# Side-chain changes at the interface of a minibinder with a Roadblock/LC7 protein

The target was a Roadblock/LC7 family protein from the TACK group of archaea: MSVTQNVNENEEKLLNMILGEIPSSRVAIICDHEGNILWNSIRDNTTSYLTVDETKESLKRSIESWEKRDVLSEKIGKGKYAIVAYDKIKRITVPLPNNHLLFVSLEGEEFGNIQNIMTIVNWVEENMPL

The starting design was a minibinder of 79 residues: DDRIRYVQYNPKKGKFYAYRKKDGKWEKLTIKGVPEDMYLKGSDAIKEYYKKNPKDKSLKAIERYLQRLVDEDKRRRRQ

Here is the predicted structure of the unmutated complex.
């Protein structure tokens, strides 16, 4: 079994764990470092606010922001996640070890769902090569 | 409870997935050959299926419904 096949299957599993274990998760996407969508996942009965093209543009902006954030990592450590909170949703982005980006849209006011996402991501990174 | 809970799409492979949890176990269906512009319609199609069939919990029935929509779309593109 090739390493490339395992990495692709493990990203599917990562998204399955997020959507399956975090009820407030609405949308979860993994993209490459150029913003190309590799996995696009949506919870049932979720309204999509953005078109596919708007989503791709947003992912590109997130990637560019993470490249700029990475400059600080030599001083304060690796960036773990970034959150933008709106009245109705929170959007979290998480850089992955394979130079991909995880994006999750969450509903609700609770901060615990962010911790739950990072618990899943950390577990996957330790137990399933990305 | 036994309904589809979320969907996933892999644009590179053109594969659409839908997942449900039944009796504590996750189950999935897979539809191949789904173009990116149909992906969101697939989620809406599942909603519509449940409106018309509120008590139907069969993955096979939903799979056949979705496959028919993909096949109809392919016919429209040829015309």
């Amino acid at each position: 079994m090739s390493v490339t096949q395992n990495v692709n299957e493990n990203e599917e599993k990562l998204l399955n764990m997020i959507l399956g274990e975090i009820p407030s998760s609405r949308v979860a996407i993994i993209c490459d470092h150029e913003g190309n969508i590799l996995w696009n996942s949506i919870r049932d009965n979720t309204t999509s606010y953005l078109t596919v093209d708007e989503t791709k543009e947003s992912l590109k902006r997130s990637i560019e922001s993470w490249e700029k954030r990475d400059v600080l990592s030599e001083k304060i450590g690796k960036g773990k996640y970034a959150i933008v909170a709106y009245d109705k949703i929170k959007r979290i982005t998480v850089p992955l070890p394979n130079n991909h980006l995880l994006f999750v849209s969450l509903e609700g006011e609770e901060f615990g769902n962010i911790q739950n996402i990072m618990t899943i991501v950390n577990w996957v990174e330790e137990n399933m090569p990305l | 409870d036994d309904r589809i809970r979320y969907v996933q799409y892999n644009p590179k492979k053109g594969k659409f997935y839908a997942y449900r949890k039944k009796d504590g176990k996750w189950e999935k269906l897979t539809i191949k050959g789904v173009p990116e512009d149909m992906y969101l319609k697939g989620s809406d199609a599942i909603k519509e299926y449940y409106k018309k069939n509120p008590k139907d919990k069969s993955l096979k029935a939903i799979e056949r419904y979705l496959q028919r929509l993909v096949d109809e779309d392919k016919r429209r593109r040829r015309q």

The site centred on the target strand from L38 to R43 and its flanking loops. The binder's first strand paired with this segment, its R5, V7 and Y9 forming backbone hydrogen bonds with target D44, I42 and N40, respectively. Alongside, a target helix presented E12, N16, L19 and G20 to side chains of the binder's sheet, while the binder's first helix reached target N40, I42, V52 and K56.

All structures and binding effects described here were computed and would have to be confirmed by experiment. Each design was made from, and compared with, the best binder up to that point, called the baseline.

(1) The complex between the target and the N10Y variant was predicted to be less tight than that of the baseline. In the binder's first strand, N10 had rested against target W39. With tyrosine there, the binder could not be placed reliably on the target, so the new contacts were unknown. The larger ring may have been hard to accommodate beside the tryptophan.

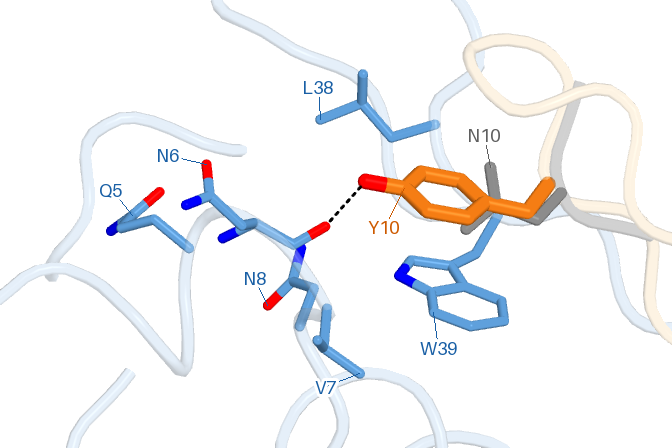
The N10Y change near target N8, L38 and W39, with the old side chain in gray, the new one in orange and target residues in blue. The close-ups each come from a single predicted structure, whose polar contacts are dashed; a bond that most other predictions lack is treated as absent in the text.

(2) P11M was expected to strengthen binding. Proline, in the loop after the binder's first strand, had lain against target I37 and L38. Methionine kept both contacts and added a backbone hydrogen bond with L38. Because proline lacks an amide hydrogen and restricts the backbone, its removal plausibly let the strand pairing extend. This design became the baseline.

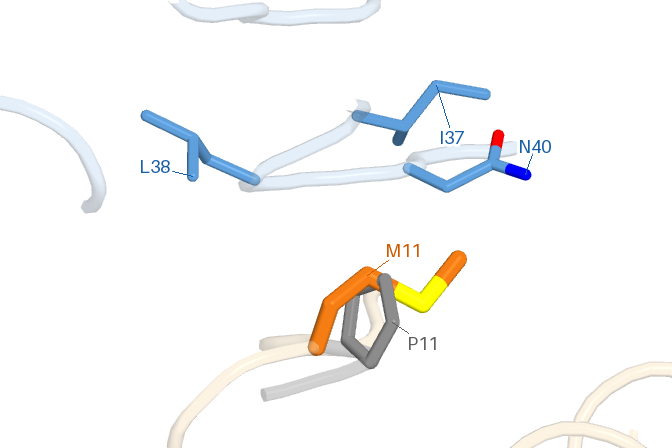
The P11M change with target I37, L38 and N40.

(3) The Y9F substitution was roughly neutral with respect to predicted affinity. Either residue paired with target N40 through the backbone of the first strand, an interaction that needs no ring hydroxyl. Binder Y39 gained a hydrogen bond to N40 without evident benefit, and Y9 was retained.

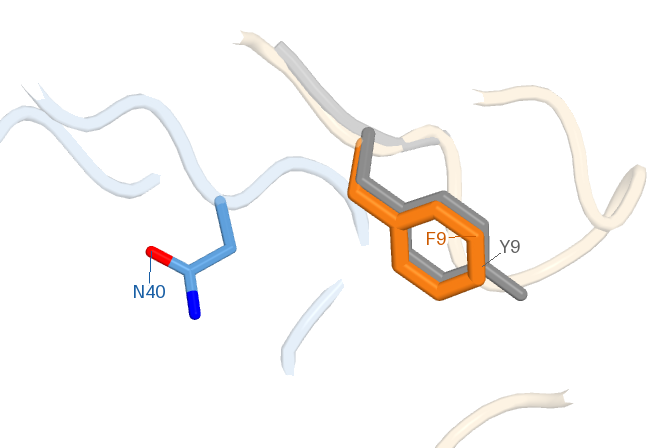
The Y9F change beside target N40.

(4) Under the R5W variant, interaction with the target was computed to be strongly disfavoured. R5 had joined the beginning of the first strand to target D44 through a backbone hydrogen bond, whereas the variant yielded no dependable bound arrangement. The bulky ring may have disturbed this end of the pairing.

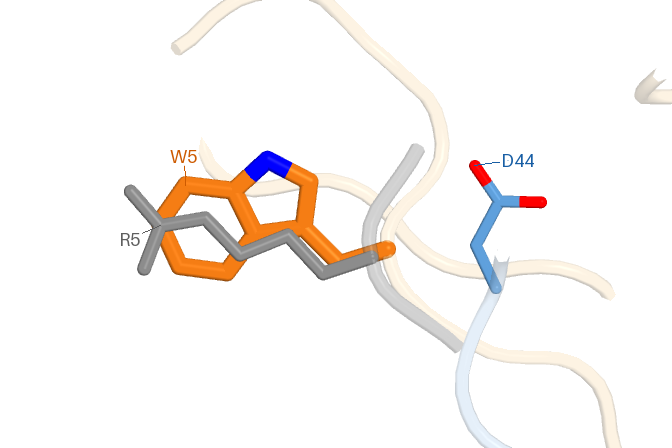
The R5W change beside target D44.

(5) The E36A variant's modelled binding roughly paralleled the baseline. E36, in the binder's first helix, had formed a salt bridge with target K56 in the starting design but only grazed it in the baseline. Alanine made no lasting contact. Elsewhere, binder Y39 gained a hydrogen bond to target N40, and binder V7 lost its packing against target I42. The charge pair appeared to contribute little, and the change was not kept.

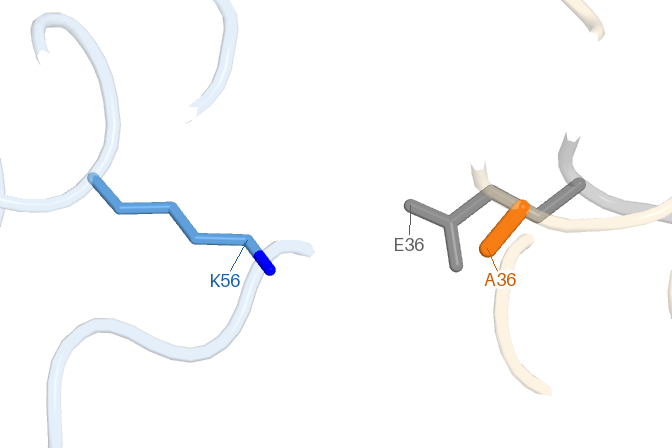
The E36A change with target K56.

(6) Predicted affinity after K13E stood above that of the baseline. From its binder loop, lysine had scarcely reached target N8. Glutamate formed a hydrogen bond with that residue, and binder N10 gained one to it as well. A carboxylate can accept a hydrogen bond from an asparagine amide, and this small network probably secured the loop against the target helix. K13E was carried forward with P11M.

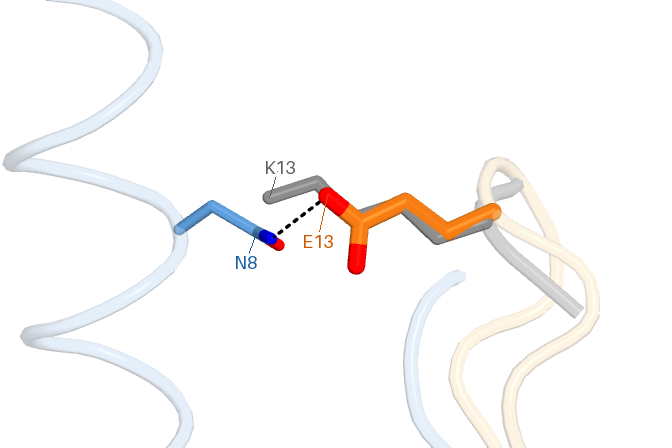
The K13E change beside target N8.

(7) The L40F variant was predicted to form a looser complex than the baseline. L40, in the binder's first helix, had touched target V52, and phenylalanine reached both V52 and I42. The added contact did not explain the outcome, although fitting a rigid ring there may have carried a cost. Leucine stayed.

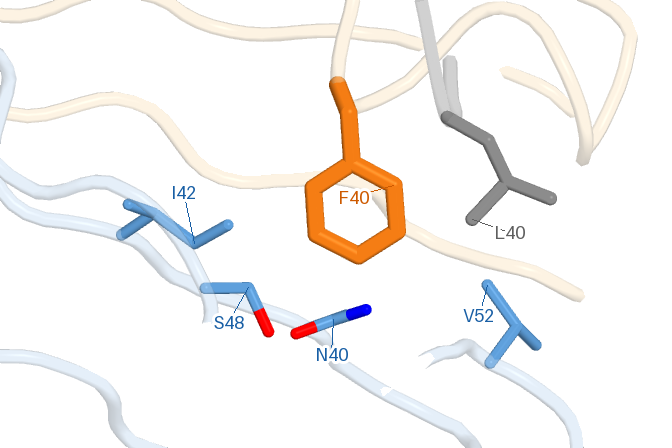
The L40F change among target N40, I42, S48 and V52.

(8) The expectation for Y39F was stronger binding. In the baseline, this tyrosine of the first helix had packed against target N40 alone, while phenylalanine lay across N40, S41 and I42. Binder Q8 also gained contact with target L15, although binder L40 parted from target V52. Removing a hydroxyl that had no target partner in the baseline may have let the ring settle more fully onto the strand. Y39F joined P11M and K13E in the baseline.

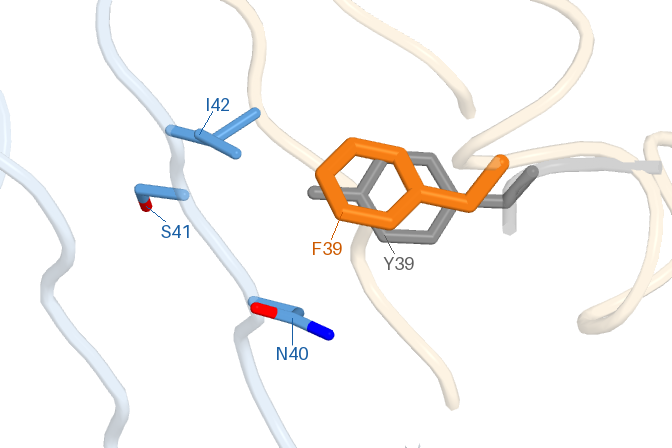
The Y39F change with target N40, S41 and I42.

(9) The R5G substitution reduced computed affinity for the target. The backbone hydrogen bond with target D44 persisted, so the contacts offered no explanation. Glycine makes a backbone more flexible, and it may have loosened the beginning of the binder's first strand.

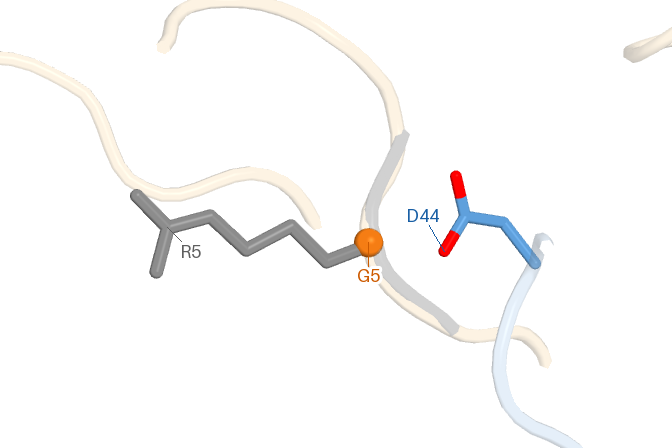
The R5G change beside target D44.

(10) With R5Y, interaction with the target was predicted to be heavily disfavoured. Tyrosine preserved the backbone bond to target D44, but further along the strand binder Q8 lost contact with target L15. That seemed too little to account for so large an effect. Together with R5W, the result suggested that position 5 tolerated large aromatic rings poorly.

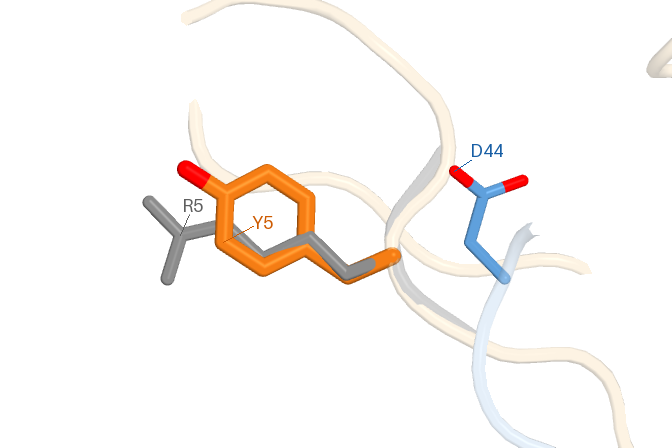
The R5Y change beside target D44.

(11) In modelled binding, the Y6K variant fell far short of the baseline. Y6, in the first strand, had hydrogen-bonded to target N16 and lain against N16 and L19. Lysine kept these contacts and added a bond to the N16 backbone, while binder V7 regained packing against target I42. However, binder Q8 and W26 lost their contacts with target L15 and G20, respectively. A flexible, charged chain was probably a poor replacement for a broad ring against this partly nonpolar helix face.

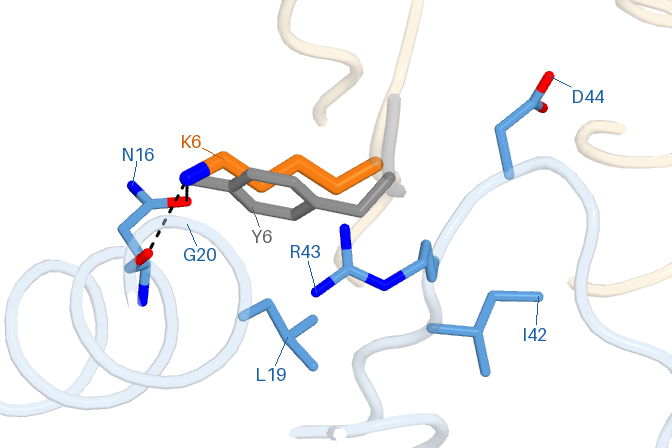
The Y6K change with target residues including N16, L19, G20 and I42.

(12) Computed affinity after I4L stood far below that of the baseline. I4, in the loop just before the first strand, had only brushed target D44, yet the leucine variant could not be positioned with confidence. So slight a contact did not explain the loss. The branching of isoleucine may instead have mattered to the binder's own structure.

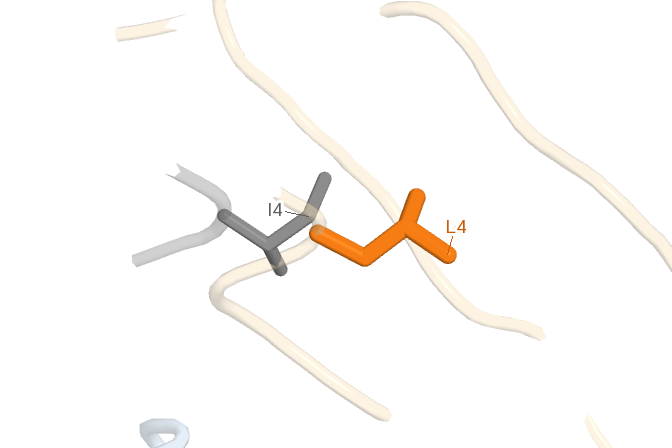
The I4L change, with no target residue near enough to be drawn.

(13) The R5V complex was predicted to be about as tight as that of the baseline. Valine maintained the backbone bond with target D44, although binder Q8 lost contact with target L15. The charge of arginine therefore seemed dispensable, and loss of the L15 contact alone was unlikely to explain the R5Y result. The baseline kept R5.

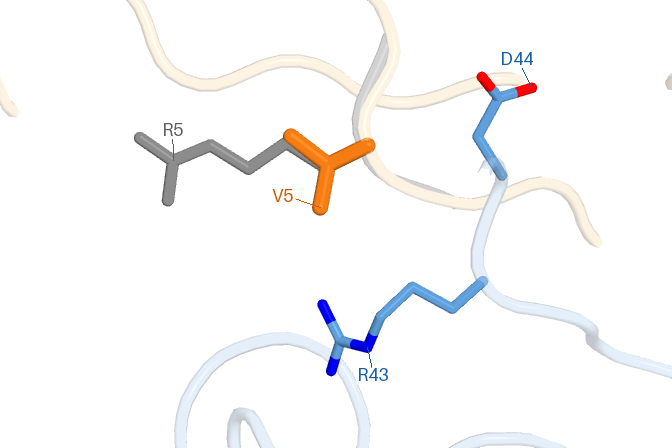
The R5V change with target R43 and D44.

(14) Q8K was expected to weaken binding greatly. From the middle of the first strand, glutamine had fitted against target L15, W39 and S41 and hydrogen-bonded to both N16 and S41. Lysine retained the packing and the N16 bond and reached the backbone of target E12, but the S41 bond disappeared, as did the contact of binder W26 with target G20. Glutamine can both donate and accept hydrogen bonds, whereas the lysine side chain only donates, and its charge may have been costly in this enclosed position.

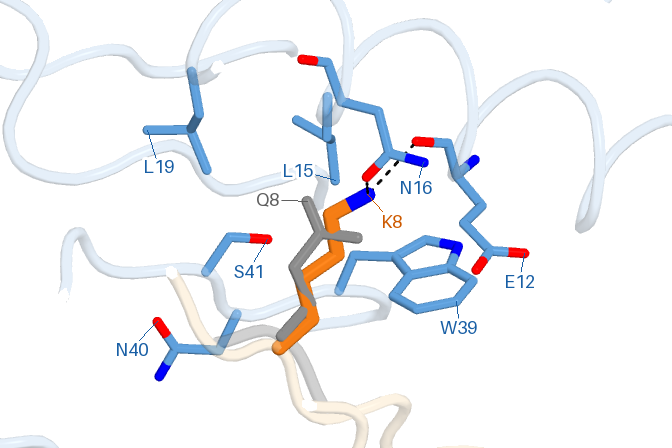
The Q8K change among target E12, L15, N16, W39 and S41.

(15) The K28R substitution lowered predicted affinity. Both residues formed a salt bridge from the binder's third strand to target E12. With arginine, however, binder Q8 no longer touched target W39, and binder N10 lost its hydrogen bond to target N8. The larger charged group may have kept the bridge at the expense of the neighbouring fit.

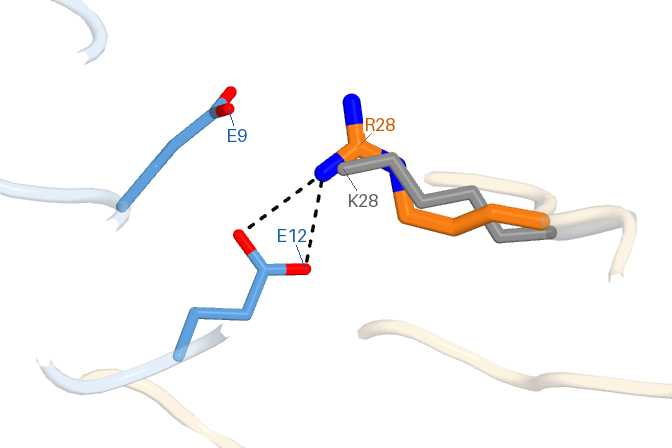
The K28R change with target E9 and E12.

(16) Under the V7T variant, the modelled interaction was essentially unaffected. Threonine made the same backbone hydrogen bond with target I42 as valine had. The two are similar in shape and both suit a strand, which probably made them interchangeable here. V7 remained in the baseline.

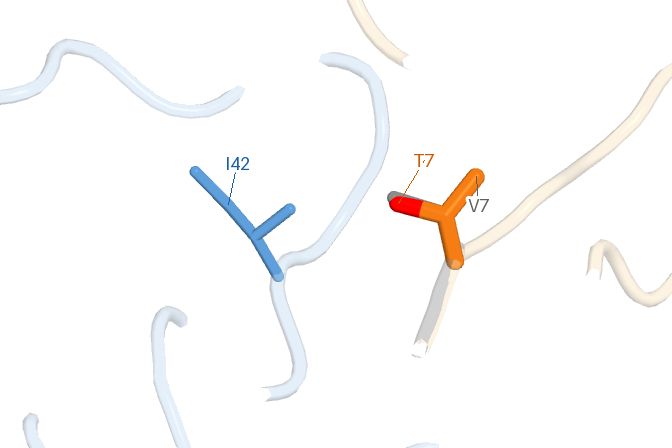
The V7T change beside target I42.

(17) The K28L variant's predicted binding underperformed the baseline by a wide margin. The salt bridge to target E12 gave way to a glancing contact with target M1. Binder Q8 also lost its packing against target L15 and W39, and binder N10 its bond to target N8. The lysine's charge pair thus appeared to help hold the binder's sheet against the target helix.

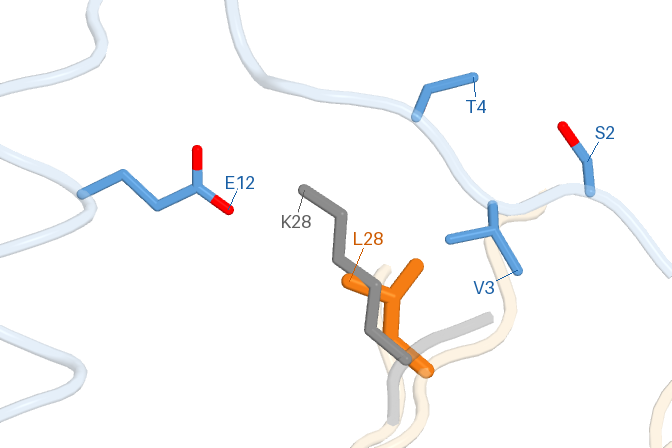
The K28L change with target S2, V3, T4 and E12.

(18) Affinity after Q8F was computed to lie far below that of the baseline. Glutamine had linked L15 and N16 of the target helix with W39 and S41 of the target strand, but the variant gave no trustworthy model of the complex. Phenylalanine could supply neither side-chain hydrogen bond and was probably too large for the space.

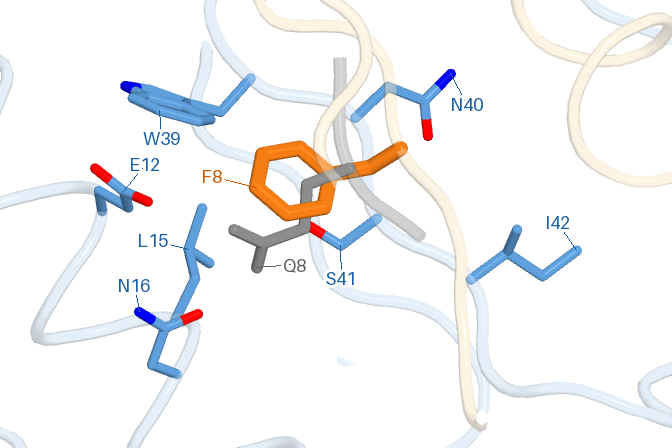
The Q8F variant laid onto the earlier design's pose, with target residues including L15, N16, W39 and S41.

The best design overall was P11M/K13E/Y39F, which had a confidently modelled interface and was predicted to bind far better than the starting design. Its sequence was: DDRIRYVQYNMKEGKFYAYRKKDGKWEKLTIKGVPEDMFLKGSDAIKEYYKKNPKDKSLKAIERYLQRLVDEDKRRRRQ

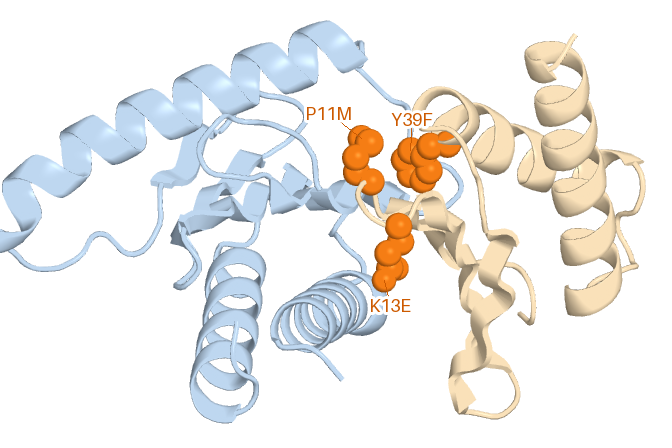
The whole final complex, with the target in pale blue, the binder in pale orange and the side chains that differ from the start as orange spheres.

Taken together, the predictions favoured a binder whose positions 5, 7, 9 and 11 paired through the backbone with target D44, I42, N40 and L38, with methionine preferred to proline at 11. Facing the target helix, they favoured an aromatic tyrosine at 6, a neutral glutamine at 8 bonding to both N16 and S41, and a lysine at 28 paired with E12. Asparagine at 10 and glutamate at 13 suited target N8, and phenylalanine at 39 suited the surface from target N40 to I42. There was latitude in the binder for valine at 5, threonine at 7, phenylalanine at 9 and alanine at 36.

The predictions argued against glycine or large aromatics at binder position 5, aromatic replacements at 8, 10 and 40, and lysine at 6 or 8. They also disfavoured removing the charge at 28, and even the conservative exchanges to arginine at 28 and leucine at 4. An extra contact was not sufficient in itself: the favoured designs added hydrogen bonds or packing around the paired strands while leaving binder Y6, Q8 and K28 in place.